Substitutions in a nanobody against a KaiA C-terminal domain-containing protein

The target is a KaiA C-terminal domain-containing protein from the Bacteroidota/Chlorobiota group, possibly a single domain of it: MTDYRYILSDLKKHLQNKYGNSIKDVILFGSRARGDSMEFSDYDILIVLNTNYSWRDEDKILDLCYDIDLKYNILIDAHLISKNELNTIRGRQPVFINAIKSGIYA

The starting nanobody, numbered sequentially along its chain: QVQLVESGGGLVQAGGSLRLSCAASGSIFSIPRMGWYRQAPGKQRELVAAIYVGGDTLYGDFVKGRFTISRGNAKNTVYLQMNSLSVEDTAVYYCAARLRLEDEVSESYWGQGTQVTVSS

This is the structural model for those sequences.
Amino acid sequence: MTDYRYILSDLKKHLQNKYGNSIKDVILFGSRARGDSMEFSDYDILIVLNTNYSWRDEDKILDLCYDIDLKYNILIDAHLISKNELNTIRGRQPVFINAIKSGIYA
Amino acid sequence: QVQLVESGGGLVQAGGSLRLSCAASGSIFSIPRMGWYRQAPGKQRELVAAIYVGGDTLYGDFVKGRFTISRGNAKNTVYLQMNSLSVEDTAVYYCAARLRLEDEVSESYWGQGTQVTVSS
Repeated sequence: MTDYRYILSDLKKHLQNKYGNSIKDVILFGSRARGDSMEFSDYDILIVLNTNYSWRDEDKILDLCYDIDLKYNILIDAHLISKNELNTIRGRQPVFINAIKSGIYA
Repeated sequence: QVQLVESGGGLVQAGGSLRLSCAASGSIFSIPRMGWYRQAPGKQRELVAAIYVGGDTLYGDFVKGRFTISRGNAKNTVYLQMNSLSVEDTAVYYCAARLRLEDEVSESYWGQGTQVTVSS
């Protein structure tokens, strides 16, 4: 079984190959980060962007995550947030705060 | 507004087959991924199968070639053909989808579930 740290690193590299420095952080959170997941639990991933993004950018990023799904036979549940959104109502939601504070960074 | 509606569950004898259907409705711009999860009593939810917009598929290890996921003609419908069923397949089966709505929000949605019961 492939180490989740290796998967996170490969995902970040895969995203950075397309989006370069726009990719700030790739963070594993949820049950897999806590170590209480079942074998087939989703990978909850927060992707923090340095730049604003459109829905077209989100679709392209999700497609890149699906490449990793297929490569490692996993299911990524990806969430995107930009640096500028972190100080808004969206960024103050517990799911994003907890992922940033306690998640496992690539 | 957005609904995922499952059908096709029921009671079947071991060794038998069932075909599950799930249809997505509402103001949907695109459907990048649809699939099925199941949950048996006392167990956590687990992936059964998923199909991506490009046609690629994923299966849980327990499927062992017995189930097949496919898309319908309308692309807002998926089917799960379940063959060689055993008692261990008894569970509630949930349709799940990643949807992009016309207001550009992309989220995961779940159906209410359909019971599959396999008797020995």

All structures and binding outcomes here are computational predictions, and none has been measured.

The first mutant, R98G/D103G, is a poorer predicted binder than the starting design. Both positions lie in the binder's CDR3 loop. R98 forms salt bridges with target E58 and D77 and a hydrogen bond to the backbone of target A78, while D103 has no consistent partner. With the glycines, the nanobody cannot be placed reliably on the target. Removing a positive charge from an acidic patch is a plausible cause, but glycine also loosens a loop, and the two substitutions are not separated here. The starting design remains the current lead.

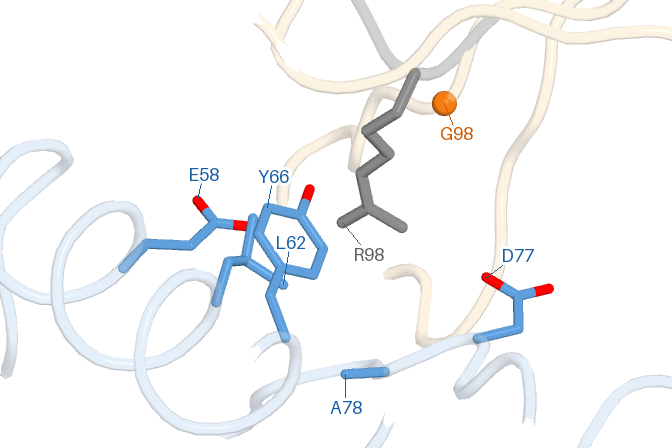
R98G laid onto the earlier design's pose near target E58, D77 and A78, with the old side chain in gray, the new one in orange and target residues in blue. Here and below, any dashes link polar atoms that lie close in one sampled model; the text counts only contacts that most of the models share.

With E104G, also in CDR3, computed binding goes down. Binder E104 rests against W55 on a target helix, and glycine has no side chain to cover that ring. The mutant's binding geometry is uncertain, so either the missing contact or a more flexible loop could be responsible.

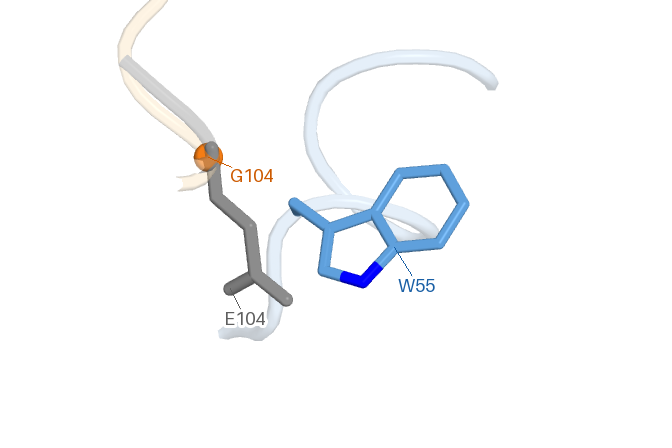
E104G superimposed on the earlier design's pose, beside target W55.

The CDR3 pair V105P/S106M gives a predicted gain. Binder S106 only grazes target E58 and L62, whereas the longer, nonpolar methionine packs against L62. V105 has no steady contact, and the proline just reaches target R90. Elsewhere, binder L58 gains packing with target L70 and binder R98 with target D77, while binder R100 and E104 come away from target W55. Covering a hydrophobic residue and stiffening the loop may both contribute, though neither substitution can be credited alone. This mutant becomes the current lead.

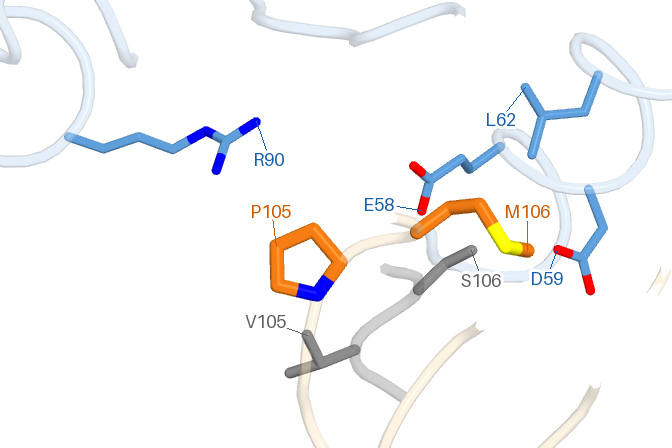
V105P/S106M with target E58, D59, L62 and R90.

T57V/P105A is predicted to be very damaging. In the current lead, T57 in CDR2 brushes target L70 and P105 brushes target R90, and the mutant has no dependable docked position. Such light contacts do not explain so large a loss. The threonine hydroxyl or the proline ring may help maintain loop shape, but their effects cannot be told apart.

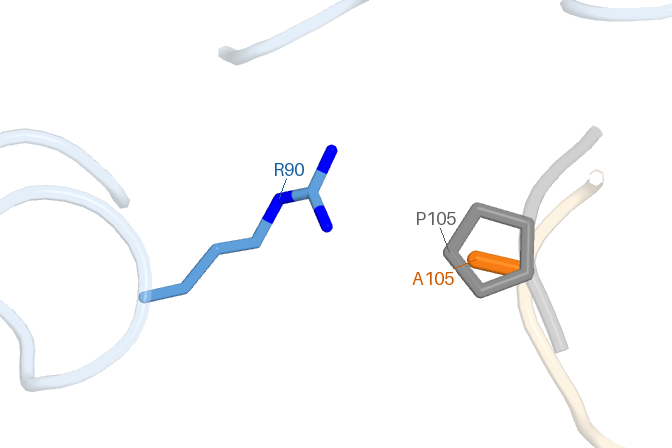
P105A next to target R90.

R98D/M106F brings a large predicted loss. Binder R98 lies against target D77 and hydrogen-bonds to the A78 backbone, while binder M106 covers target L62. No trustworthy arrangement emerges for the mutant. Aspartate would bring a negative charge toward an acidic surface, and a rigid phenyl ring may not fit where methionine does. Either could account for the result.

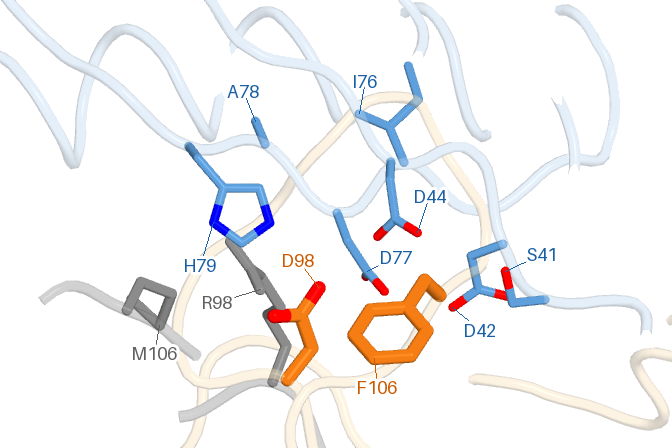
R98D/M106F laid onto the earlier design's pose, with target residues including D42, D44, D77 and A78.

L58H, in CDR2, makes a much poorer predicted binder. The leucine nestles among target L70, N73 and L75, where a helix leads through a loop into a strand. With histidine, the model finds no convincing way to bind. The likely reason is that a flat, polar ring is a poor match for a patch formed largely by leucines.

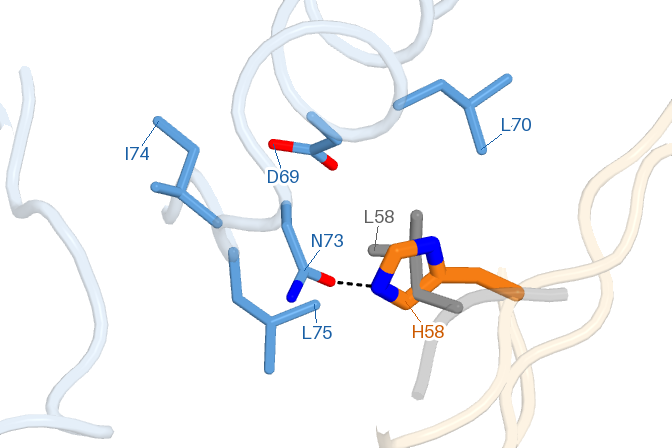
L58H among target D69, L70, N73, I74 and L75.

M106L is expected to hurt binding. Both methionine and leucine at this CDR3 position lie against target L62, so the contacts do not explain the difference. Hydrophobic character alone appears insufficient here, and side-chain shape may matter. The current lead still carries only V105P/S106M.

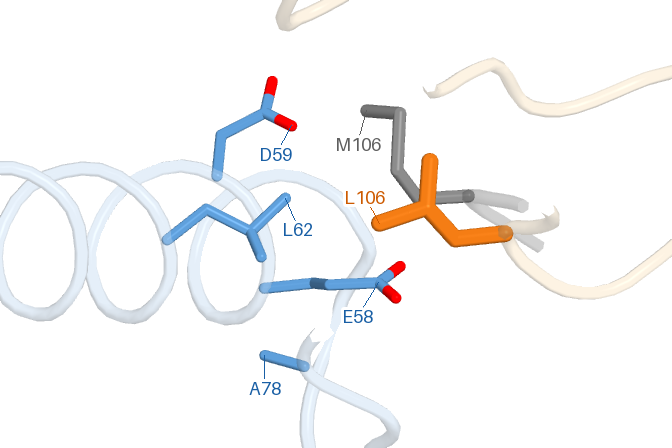
M106L with target E58, D59, L62 and A78.

With V53R in CDR2, computed binding goes up. The valine makes no lasting contact with the target. Arginine reaches a target helix, forming salt bridges with D59 and D63 and a hydrogen bond to the D59 backbone. Binder R33 also gains packing against target Y66. A long, positive side chain seems to suit this position because it can reach acidic groups that a short, nonpolar one leaves unused. V53R is carried forward into the current lead.

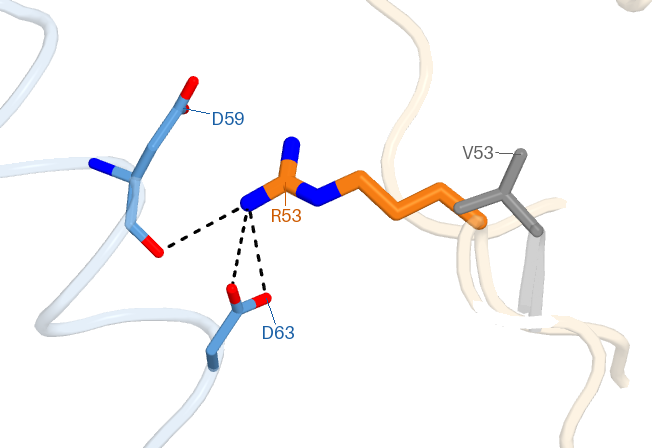
V53R beside target D59 and D63.

D56W, in the same loop, sends computed binding sharply down. Binder D56 sits against target L70, and the tryptophan mutant cannot be docked with any certainty. Although a neighboring leucine might seem to invite a hydrophobic partner, the indole may be too bulky, or the aspartate may be needed to support the CDR2 turn.

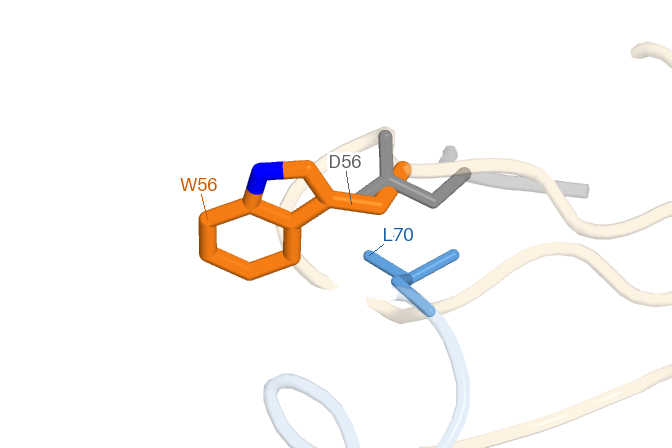
D56W next to target L70.

Y52F is predicted to be damaging. Binder Y52, in CDR2, packs against target Y66, D69 and L70 and hydrogen-bonds to D69. Phenylalanine keeps the packing but lacks the hydroxyl for that bond. Nearby, binder R33 gains a salt bridge to target D42 and leaves target Y66, and binder A50 meets target L75. The missing hydrogen bond is the simplest explanation, and the new contacts apparently do not make up for it.

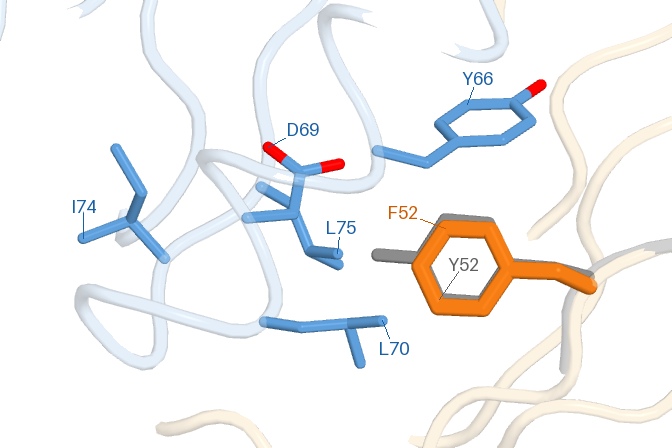
Y52F with target Y66, D69, L70, I74 and L75.

F29L, in CDR1, is predicted to be tolerated, with about the same computed binding. Leucine lies against target W55 as phenylalanine does, and binder R100 regains its contact with that tryptophan. This suggests that a hydrophobic side chain serves here without having to be aromatic. With no clear advantage to the change, the current lead keeps F29.

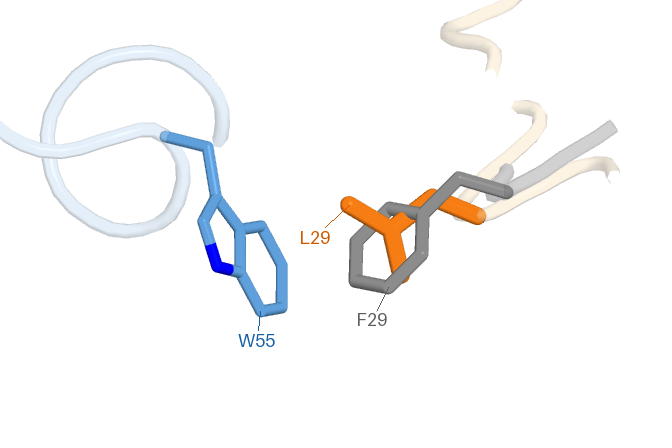
F29L beside target W55.

P32A, also in CDR1, produces a large predicted loss. The proline ring sits against target Y66, and with alanine the complex is no longer well defined. Proline often pairs favorably with aromatic rings, and it also restricts the backbone. Alanine may therefore give up both a packing surface and the loop shape that positions neighboring binder R33.

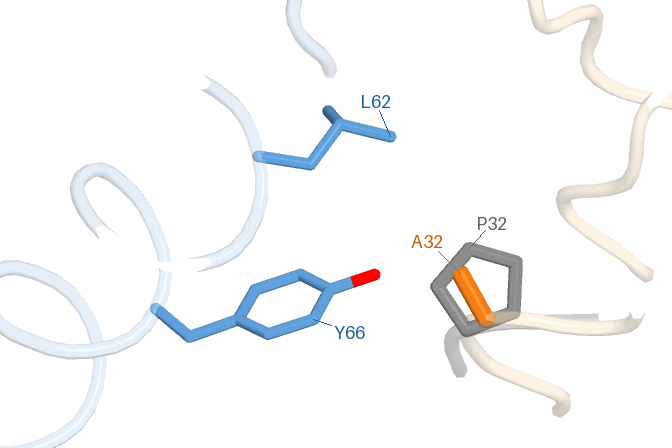
P32A with target L62 and Y66.

R33L/Y59F is a poorer predicted binder. In CDR1, R33 packs against target Y66 and L75, forms salt bridges with D69 and D77, and hydrogen-bonds to the I76 backbone. Leucine retains only glancing contact with Y66 and L75. At binder position 59, in CDR2, either ring merely skims target N73. Binder R53 also loses its bonds to target D59, and binder R98 shifts its backbone hydrogen bond from target A78 to I76 while gaining a salt bridge to D77. The contacts point toward R33L as the cause, although Y59F is not tested separately.

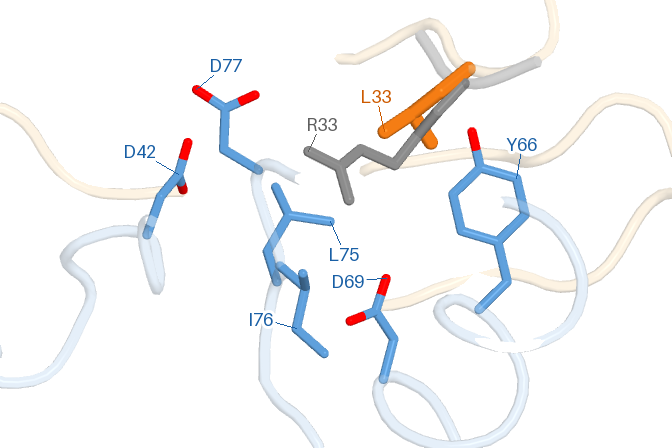
R33L among target D42, Y66, D69, L75, I76 and D77.

R98I lowers computed binding. The arginine's packing against target D77 and its hydrogen bond to the A78 backbone give way to a faint contact with target Y66. Binder R33 also loses its salt bridge to target D77, while binder R100 picks up target W55. This single substitution shows that position 98 matters to the prediction in its own right, probably because a nonpolar side chain cannot bond to the target strand.

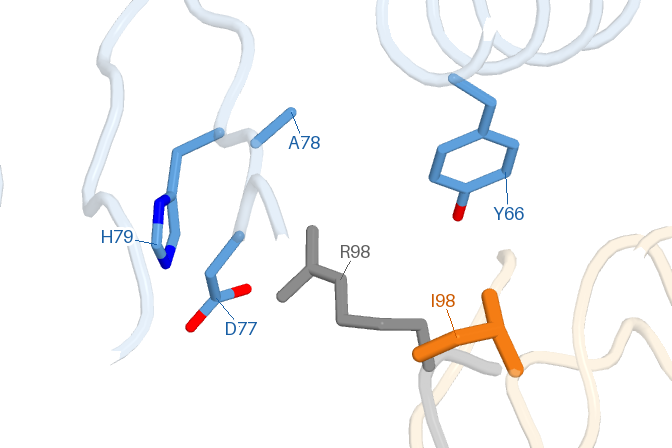
R98I with target Y66, D77, A78 and H79.

R98L is expected to hurt binding severely. Like isoleucine, leucine only grazes target Y66, and again binder R33 loses its bridge to target D77 as binder R100 gains target W55. In addition, binder R33 comes off target Y66 and framework Y37 comes off target L75. Both aliphatic replacements lack arginine's reach and hydrogen-bond donors, and the wider disturbance may be why leucine fares worse. The current lead keeps R98.

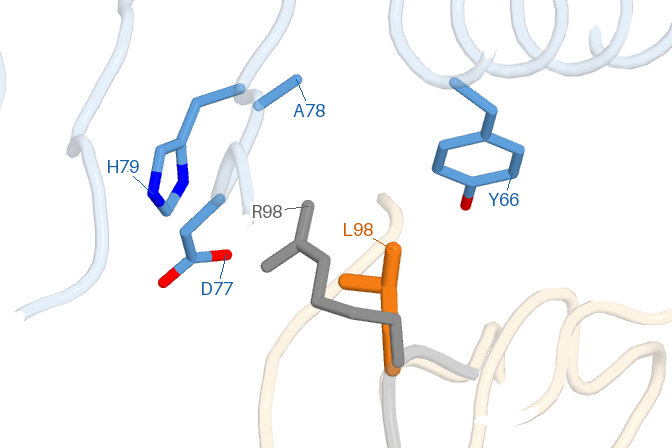
R98L with target Y66, D77, A78 and H79.

M106V is predicted to be advantageous. Valine keeps the contact with target L62 and adds packing against target E58, and its own backbone now hydrogen-bonds to E58. Binder R100 also settles against target W55. Given the predicted loss with leucine at this position, the benefit probably comes from valine's compact, beta-branched shape, which may let the CDR3 backbone approach the helix. M106V joins the current lead.

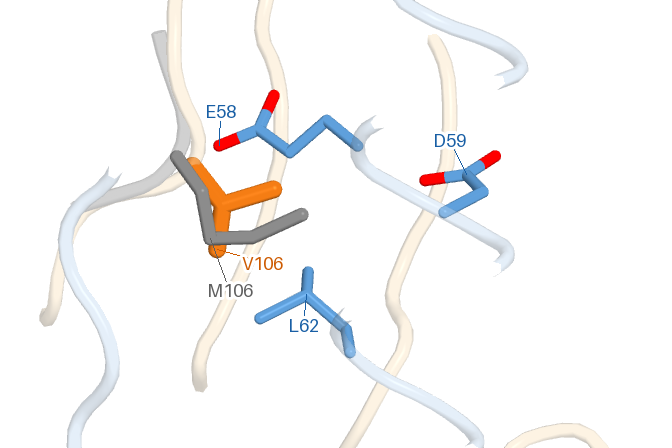
M106V with target E58, D59 and L62.

The best design in the series is V53R/V105P/S106V relative to the start. It is a far better predicted binder than the starting nanobody, and its interface is modelled with moderate confidence.

Its sequence: QVQLVESGGGLVQAGGSLRLSCAASGSIFSIPRMGWYRQAPGKQRELVAAIYRGGDTLYGDFVKGRFTISRGNAKNTVYLQMNSLSVEDTAVYYCAARLRLEDEPVESYWGQGTQVTVSS

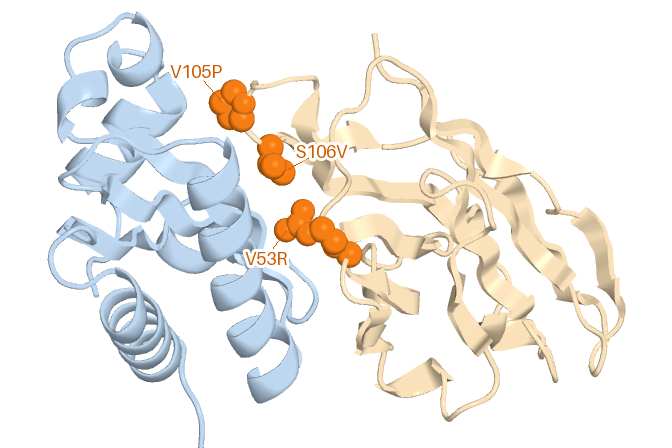
The whole final complex, with the target in pale blue, the binder in pale orange and the side chains that differ from the start as orange spheres.

Against this target, the predictions favor long, positive side chains that meet its acidic residues and also hydrogen-bond to its backbone. Binder R33 pairs with target D69 and D77 and bonds to the I76 backbone, and binder R98 lies against D77 and bonds to the A78 backbone. Along the helix, binder R53 pairs with target D59 and D63, and binder R100 with target E58 and D59, although position 100 is never varied.

Around these charges, the predictions favor closely fitted packing. Target Y66 is met by binder P32 and by binder Y52, whose hydroxyl bonds to target D69. Leucine suits binder position 58, against target N73 and L75, and compact valine suits position 106, against target E58 and L62. Either phenylalanine or leucine at position 29 covers target W55. Binder P105, beside target R90, is worth keeping, though it is only ever changed alongside another residue. Framework Y37, Q44, E46 and L47 extend the modelled interface over target M38, F40, D42 and L75, and their preferences are untested.

The predictions argue against replacing R98 with an aliphatic residue, and probably against removing the charge at 33. They also disfavor dropping the Y52 hydroxyl, putting histidine at 58 or tryptophan at 56, and using leucine at 106. Trimming loop residues that touch the target, as in P32A or the starting design's E104G, is likewise expected to weaken binding.